The target was a YHS domain-containing protein from Burkholderiaceae.

Target sequence: MARNQRDTPPLKDGEYWATCKERSPMAAILNGHGAVFPQSRMTVRDGWAYFMRDGKEVWRCNARYAAFNFTIQDA

Starting antibody Fv, with VH and VL each numbered sequentially: VH: QVQLQQPGAELVKPGASVKLSCKASGYTFAFQDMNWVKQRPGQGLEWIGNVFPFNGYTNYNEKFKNKATLTVDTSSSTAYMQLSSLTSDDSAFYYCVRQDHRGFAYWGQGTLVTVSA VL: EIVMTQAAPSVPVTPGESVSISCRSSKSLFLNPGIAGLNWFLQRPGQSPQLLIYRISNRFSGVPDRFSGSGSETAFTLRTSRVEAEDVGVYYCMQDLRNPHTFGSGTKLELK

Predicted starting complex, target first:
């Protein structure tokens, strides 16, 4: 496992947009990201990322996973 | 099928250390937090801490910070907890628990640690 | 640290009864209206705990629909509508919103 991936700090607490890197809903489902596809709001707190759609949480993961697997923009 | 395999029991002497194992299968080990939970026989549950196996990053309950050390071996999909300076207060079941988007979804069967002179 | 309180240490039941188990937290278990961190577990005699309800009201896979959860801010309830013998055990509430994660002291559901 690459050293720099292991050392990536978690995202700071805050509000974000998270966009799937997958190009289709089926690819997102296969990678376990179907609930986020194509994008969602994402709240980070205490190393954990919470994904929101229409005012409801649809998914959550470790914030380091989110930083690696999604395209992240400040909200 | 997610499975977490733990040895059933460990008998140890006061003052010694023990390293408990939790072998995971049925999911991508690197990407889900592994938690450890203490339960004295007939009593409640205490969260010890967790590790994110991808990078080994840990969080500890302050109560256990000087008692437990959490590590992983990703090549064997195994999480470890070392308990140091054992006393009778450390006699308990210790569970590993995989956390996913639904929380503490999968529990090992627990290892009973008995600290006895 | 968030203290989780289950005021009733045990509840005697007869099969077929409806029962509710209460849990209170010392702080809100919502980050915002859509994100909650309250979960329920059942520990049957001789077994490890098993997840019943996550995020207040979502049943985990394989959990019978007679189990339901509700609550707001700091007060939460687990309900089972027709108690069966397999429902006997200790029920724990737990918060995973803040570190350290904390459990309630448990409520034992016992057959009369």
């Amino acid at each position: 496992m690459a050293r720099n991936q292991r050392d990536t700090p978690p995202l700071k607490d805050g509000e974000y947009w998270a966009t799937c890197k997958e190009r289709s809903p089926m690819a997102a489902i296969l990678n376990g990201h179907g609930a986020v596809f194509p994008q969602s709001r994402m709240t980070v707190r205490d190393g954990w990322a919470y994904f929101m759609r229409d005012g409801k949480e649809v998914w959550r993961c470790n914030a380091r996973y989110a930083a690696f697997n999604f395209t992240i923009q400040d909200a | 099928q997610v499975q977490l395999q733990q040895p059933g029991a460990e008998l140890v002497k006061p003052g010694a250390s023990v390293k408990l194992s939790c072998k995971a299968s049925g999911y991508t080990f690197a990407f889900q937090d592994m938690n450890w939970v203490k339960q004295r026989p007939g009593q409640g549950l205490e969260w010890i801490g967790n590790v994110f196996p991808f990078n080994g990053y840990t969080n500890y309950n302050e109560k256990f910070k000087n008692k437990a050390t959490l590590t992983v071996d990703t090549s064997s999909s195994t999480a470890y907890m070392q308990l140091s300076s054992l006393t009778s207060d450390d006699s308990a079941f210790y569970y590993c628990v995989r956390q996913d988007h639904r929380g503490f979804a999968y529990w090992g069967q627990g290892t009973l640690v008995t600290v006895s002179a | 640290e968030i203290v989780m309180t289950q005021a009733a240490p045990s509840v005697p039941v007869t099969p077929g009864e409806s029962v509710s188990i209460s849990c209170r937290s010392s702080k809100s278990l919502f980050l915002n209206p859509g994100i909650a961190g309250l979960n329920w577990f059942l520990q049957r005699p001789g077994q490890s705990p098993q997840l019943l309800i996550y995020r207040i009201s979502n049943r985990f896979s394989g959990v019978p629909d007679r189990f339901s959860g509700s609550g707001s801010e700091t007060a939460f309830t687990l309900r089972t509508s027709r108690v069966e013998a397999e429902d006997v055990g200790v029920y724990y509430c737990m918060q995973d919103l803040r570190n350290p994660h904390t459990f309630g002291s448990g409520t034992k559901l016992e057959l009369k």

Every structure and binding outcome described here was predicted by computation, and none was measured.

## Mutant 1: VH F54M, VL D96W

The starting design received VH F54M and VL D96W, and the predicted outcome was a decline in binding. In CDR-H2, F54 had rested against target M1, Q5 and R6, whereas methionine lay against R64 instead. In CDR-L3, D96 had formed a salt bridge with target R60. Tryptophan packed against that arginine but could not balance its charge, and VL R55 also lost its packing there. Either substitution could have been responsible, and the starting design remained the current lead.

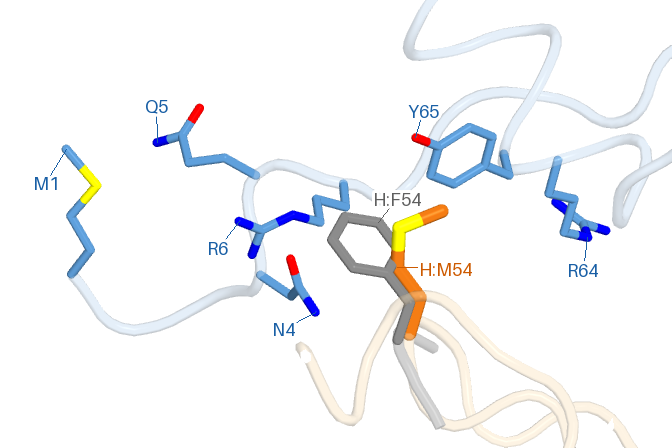
VH F54M near target M1, Q5, R6 and R64, with the old side chain in gray, the new one in orange and target residues in blue. In every panel, a dashed line is a polar contact in that particular model; the description keeps to bonds found in a majority of the models.

## Mutant 2: VH F52Y, VH Q99L, VL A36F

With VH F52Y, VH Q99L and VL A36F, affinity was estimated to be far below that of the current lead. No reliable complex emerged, so only the original contacts could be read. F52 in CDR-H2 had nestled against target N62, R64 and Y65, Q99 in CDR-H3 had leaned on W48, and the backbone of A36 in CDR-L1 had hydrogen-bonded to R60. An added hydroxyl, a lost amide or a bulky ring might each have disturbed the fit.

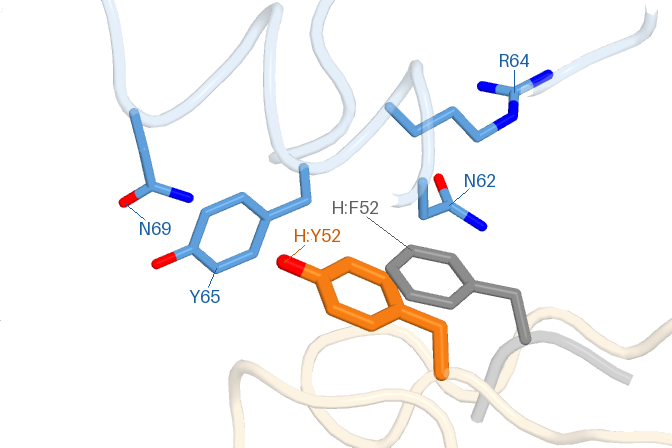
VH F52Y beside target N62, R64, Y65 and N69.

## Mutant 3: VH D33N, VL I35M

For the mutant carrying VH D33N and VL I35M, modelled binding was severely impaired. D33 in CDR-H1 had hydrogen-bonded to target N62, and I35 in CDR-L1 had sat against Y50 and M52 on the target's strands. Asparagine kept the size of aspartate without its charge, while methionine replaced a branched side chain with a flexible one. Both looked conservative, yet the Fv could no longer be placed with confidence, and the cause remained unresolved.

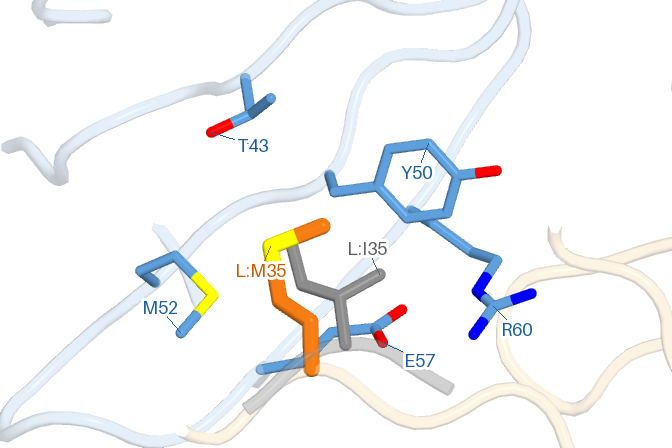
VL I35M with target Y50, M52 and neighboring residues.

## Mutant 4: VH F31I, VL I35G

In the model, VH F31I with VL I35G appeared to leave the Fv much worse at binding. The ring of F31 in CDR-H1 had packed against Y65 on a target helix, and isoleucine offered no comparable flat face. Glycine removed the side chain that had covered target Y50 and M52, and probably loosened CDR-L1. Lost hydrophobic packing was a plausible explanation, although there was no trustworthy complex in which to check it.

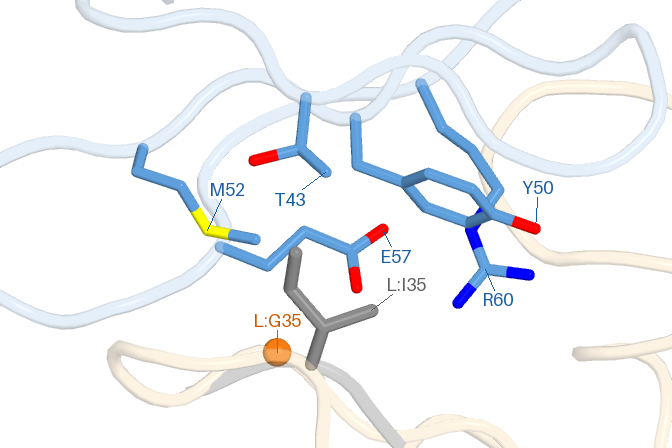
VL I35G near target T43, Y50 and M52.

## Mutant 5: VH N55D, VH Y57F

The CDR-H2 pair VH N55D and VH Y57F had a favorable predicted effect on binding. N55 had lain against target R6, whereas aspartate engaged the helical R64 through packing and a salt bridge. Phenylalanine preserved the contact that Y57 had made with R64, so the hydroxyl seemed unnecessary. The new charge pair was the likeliest source of the gain, though it was not tested alone. Both substitutions were carried forward as the current lead.

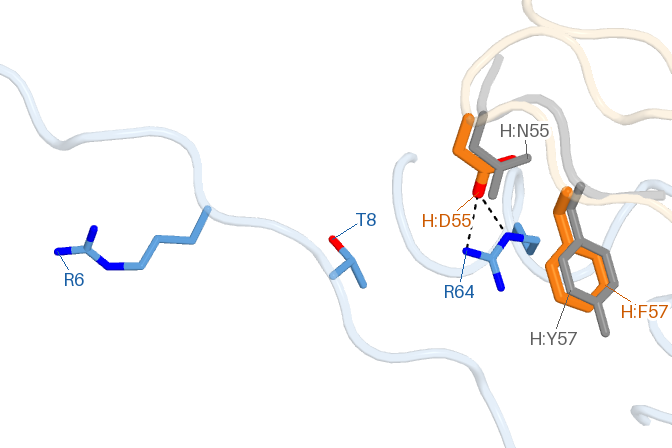
VH N55D and VH Y57F with target R6, T8 and R64.

## Mutant 6: VH F31M, VL D96T

The combination of VH F31M and VL D96T was predicted to lower affinity. Methionine kept the contact of F31 with target Y65 and also reached F68. Threonine only grazed target Y50 and R60, giving up the salt bridge made by D96. Both neutral replacements of VL D96 had now appeared in poorer mutants, suggesting that R60 favored an acidic partner. The loss of the aromatic ring at VH 31 could also have contributed.

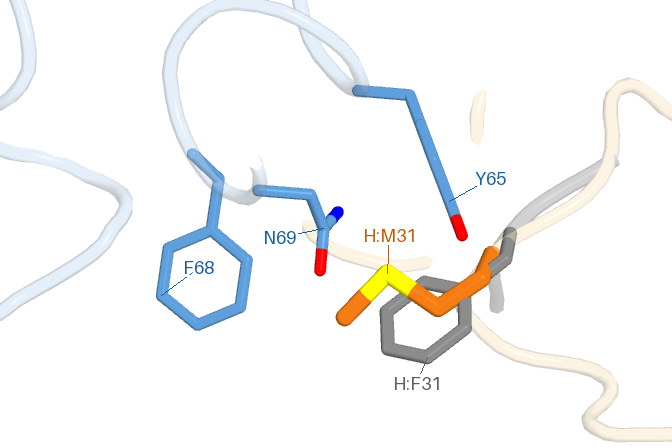
VH F31M beside target Y65, F68 and N69.

## Mutant 7: VL N32S, VL N99Q

When VL N32S and VL N99Q were introduced, the computed outcome was essentially no change in binding. N32 in CDR-L1 had only brushed target T43 and M52, and N99 in CDR-L3 had been equally marginal at D46. Neither replacement made a lasting contact. These polar residues at the rim apparently contributed little, and the current lead was retained.

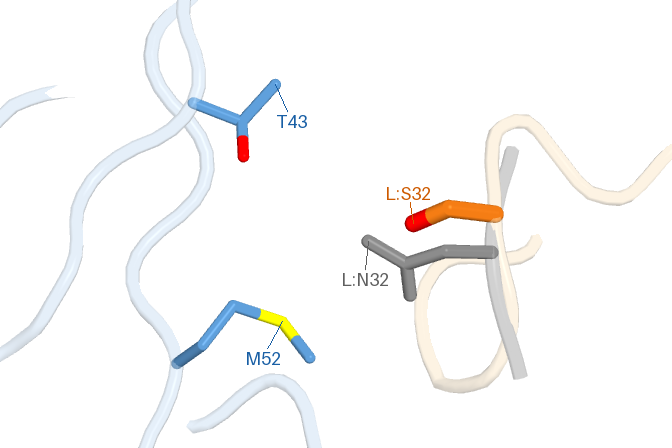
VL N32S near target T43 and M52.

## Mutant 8: VH M34I, VH Q99S

The affinity of the VH M34I, VH Q99S mutant was estimated to be lower than that of the current lead. Neither methionine nor isoleucine at VH 34 had a persistent target contact. Glutamine at VH 99 had been long enough to lie against the indole of target W48, which serine scarcely reached. A new contact between VL L31 and target T43 did not make up the difference. Reduced coverage of W48 was the visible loss, but an indirect effect of M34I remained possible.

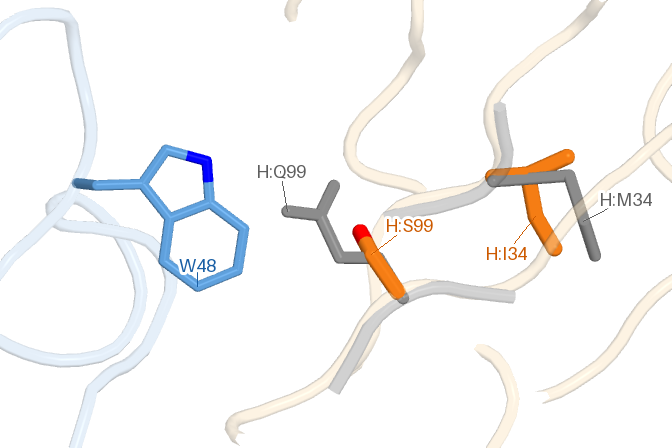
VH Q99S and VH M34I, shown with target W48.

## Mutant 9: VH D33E, VL G34Y, VL R55L

With VH D33E, VL G34Y and VL R55L together, predicted binding was heavily impaired. Glutamate kept the hydrogen bond to target N62 and added packing and a hydrogen bond at W48. Tyrosine lay against target M52, G55 and K56, but the backbone-to-backbone hydrogen bond between G34 in CDR-L1 and target E57 was gone. R55 in CDR-L2 had packed against target E57 and R60 and formed a salt bridge with E57, while leucine made only faint contact with either. The added packing apparently could not offset the loss of the polar anchors at E57.

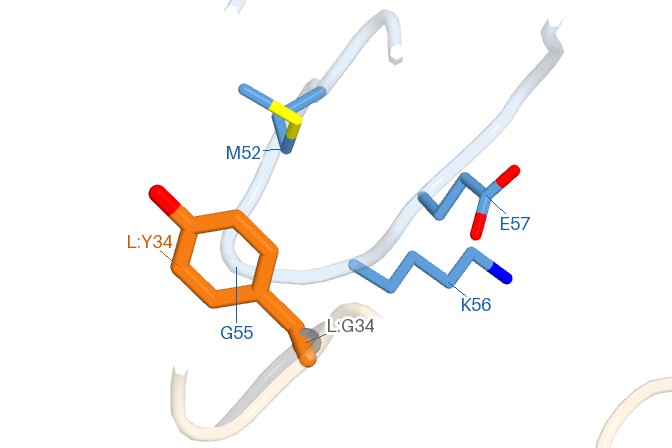
VL G34Y with target M52, G55, K56 and E57.

## Mutant 10: VH D33V, VL I35V

VH D33V combined with VL I35V appeared to make the modelled Fv a far poorer binder, with no dependable binding arrangement. Valine at VH 33 lacked any side-chain group that could hydrogen-bond to target N62. At VL 35 it offered one carbon fewer to target Y50 and M52. Every mutant touching either position had fared very badly, which suggested tight requirements, although neither position was ever changed alone.

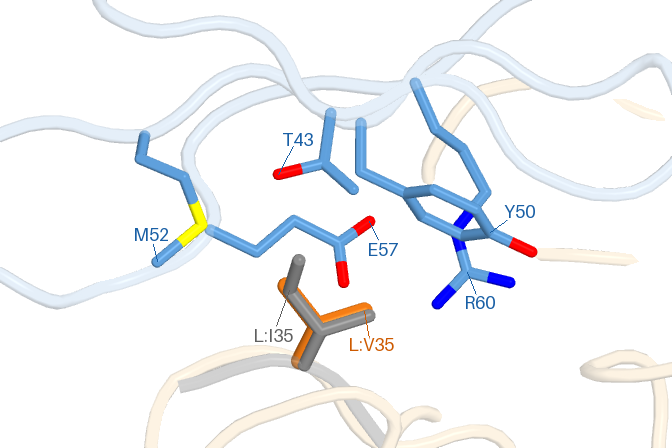
VL I35V beside target Y50, M52 and nearby residues.

## Mutant 11: VH F57M, VL A36N, VL H101Y

The computed effect of VH F57M, VL A36N and VL H101Y was favorable for binding. Methionine did not hold the contact that F57 had made with target R64. N36 preserved the hydrogen bond to target R60, which came from the Fv backbone and did not require alanine. In CDR-L3, VL H101 had made no regular target contact, and tyrosine just reached W48. These small shifts did not clearly explain the gain. All three substitutions passed into the current lead.

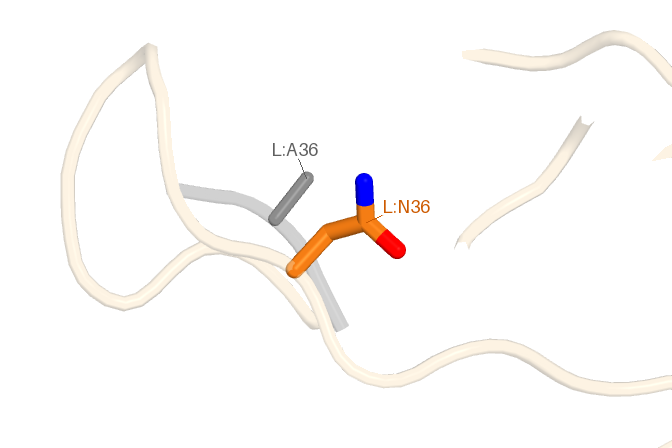
VL A36N, with no target residue close enough to be drawn.

## Mutant 12: VH F104L, VL R98G, VL N99Q

The mutant with VH F104L, VL R98G and VL N99Q was predicted to preserve affinity at about the current lead's level. VH 104 and VL 99 had no stable target contacts before or after. R98 in CDR-L3 had formed a salt bridge with target D46 while sitting near the like-charged R45, so glycine removed an attraction and a repulsion that may have roughly cancelled. VH M57 also came to rest against target R64. None of these substitutions was kept.

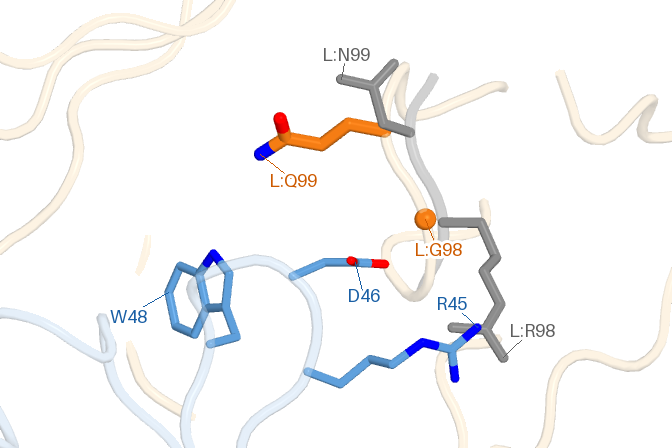
VL R98G and VL N99Q near target R45, D46 and W48.

## Mutant 13: VH F54D, VL R55I

VH F54D and VL R55I were applied to the current lead, and modelled binding declined. By this stage F54 lay against target Q5 and F68, and aspartate retained only the Q5 contact. Isoleucine still packed against target R60 but lost the arginine's hold on E57, including the salt bridge and a hydrogen bond to its backbone. As with leucine earlier, removing the positive charge near R60 brought no net benefit. The E57 interactions probably outweighed that repulsion, though the lost ring at VH 54 could also have explained the decline.

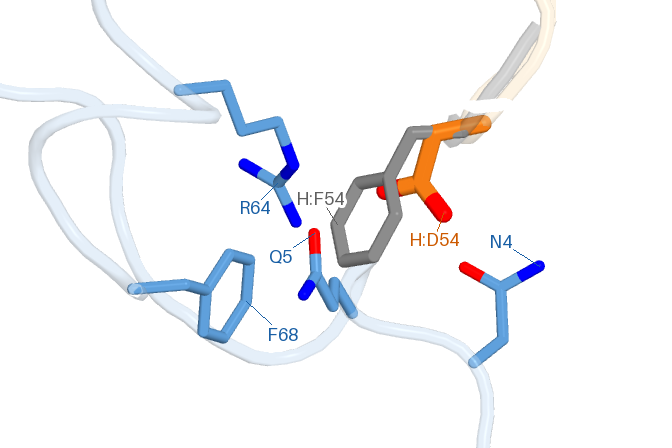
VH F54D with target N4, Q5, R64 and F68.

## Mutant 14: VH A30T, VH Q32H

For VH A30T with VH Q32H, estimated affinity was higher than that of the current lead. Neither CDR-H1 position touched the target consistently before or after, so direct contacts did not account for the result. The substitutions flanked F31 and lay close to D33, and might have helped position those residues against target Y65 and N62. This mutant became the current lead.

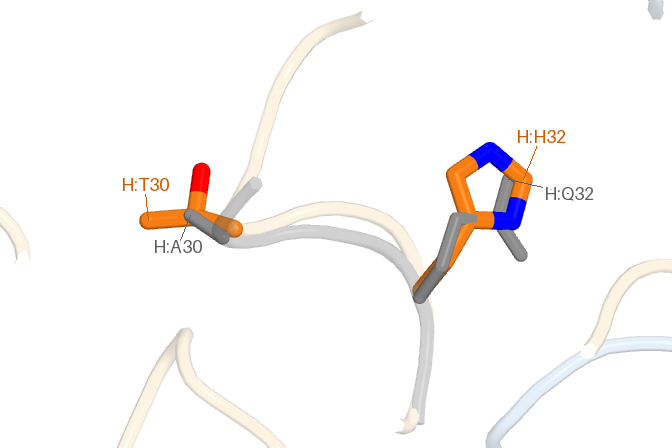
VH A30T and VH Q32H, with no target residue near enough to be shown.

## Mutant 15: VH F54K, VH D55N, VL G34R

In the VH F54K, VH D55N and VL G34R mutant, computed binding was sharply impaired, and no convincing complex was obtained. Lysine replaced the ring that had met target Q5 and F68, and asparagine removed the charge paired with R64. Arginine put a large side chain where glycine had bonded to the backbone of target E57. All three made the Fv more positive opposite an arginine-rich surface. Repulsion was therefore plausible, as was crowding at VL 34, where tyrosine had also accompanied a large drop.

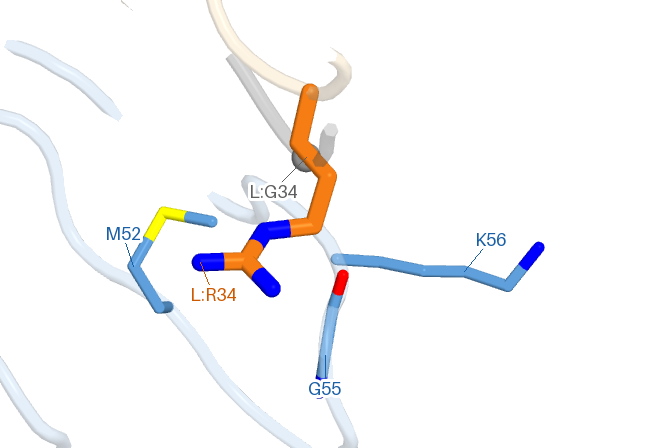
VL G34R near target M52, G55 and K56.

## Mutant 16: VH F54L, VH D55L

In the model, VH F54L and VH D55L left the Fv worse at binding the target. L54 kept contact with target Q5 but lost F68. L55 packed against target R6 and R64 without the salt bridge, and VH M57 picked up a contact with R64. Aliphatic packing seemed a poor exchange for an aromatic ring and a charge pair, and the current lead stood.

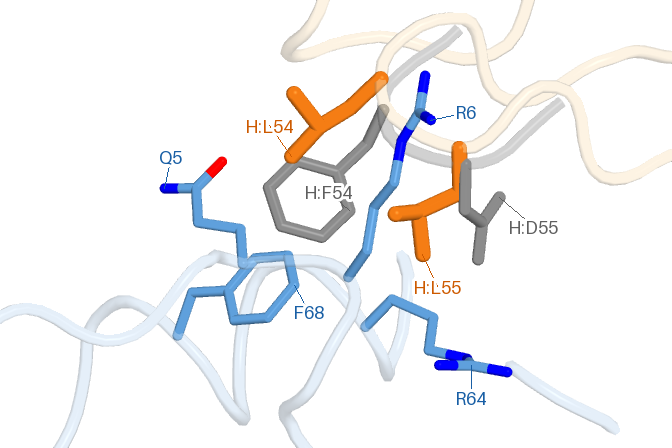
VH F54L and VH D55L with target Q5, R6, R64 and F68.

## The final design and what the predictions favored

Mutant 14 was the best design overall, with a confidently modelled interface and far better predicted binding than the start. It carried VH A30T, Q32H, N55D and Y57M (by way of phenylalanine), together with VL A36N and H101Y.

Final sequence: VH: QVQLQQPGAELVKPGASVKLSCKASGYTFTFHDMNWVKQRPGQGLEWIGNVFPFDGMTNYNEKFKNKATLTVDTSSSTAYMQLSSLTSDDSAFYYCVRQDHRGFAYWGQGTLVTVSA VL: EIVMTQAAPSVPVTPGESVSISCRSSKSLFLNPGINGLNWFLQRPGQSPQLLIYRISNRFSGVPDRFSGSGSETAFTLRTSRVEAEDVGVYYCMQDLRNPYTFGSGTKLELK

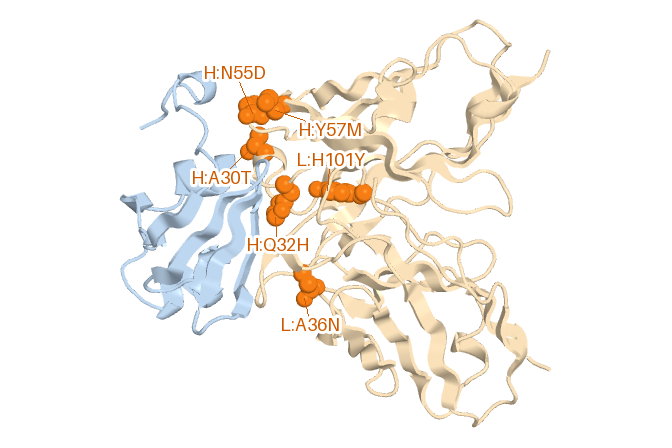
The final complex, with the target in pale blue, the Fv in pale orange and side chains that differ from the start as orange spheres.

On the target's helical side, the predictions favored aromatic packing: VH F31 against Y65, VH F52 against N62, R64 and Y65, and VH F54 against Q5 and F68. They also favored aspartate at VH 55 to pair with target R64, and at VH 33 to hydrogen-bond to target N62.

Along the strands, the preferred arrangement placed VL D96 opposite target R60 and VL R55 opposite target E57. Backbone hydrogen bonds from VL G34 to E57 and from VL N36 to R60 reinforced these pairs. VL I35 supplied a branched hydrophobic side chain for target Y50 and M52, and VH Q99 supplied the reach to cover W48. VL L31 against target R45 and Y50, and VH H101 against target W59 and R60, completed the interface but were never varied.

Because substitutions were always combined, these preferences remained inferences. VL 32, 98 and 99 and VH 57 and 104 appeared tolerant of change. The predictions argued against removing the charge pairs at target R60, R64 and E57, giving up the VH aromatic rings at 31 and 54, placing bulk at VL 34, or altering VH D33 or VL I35, even conservatively.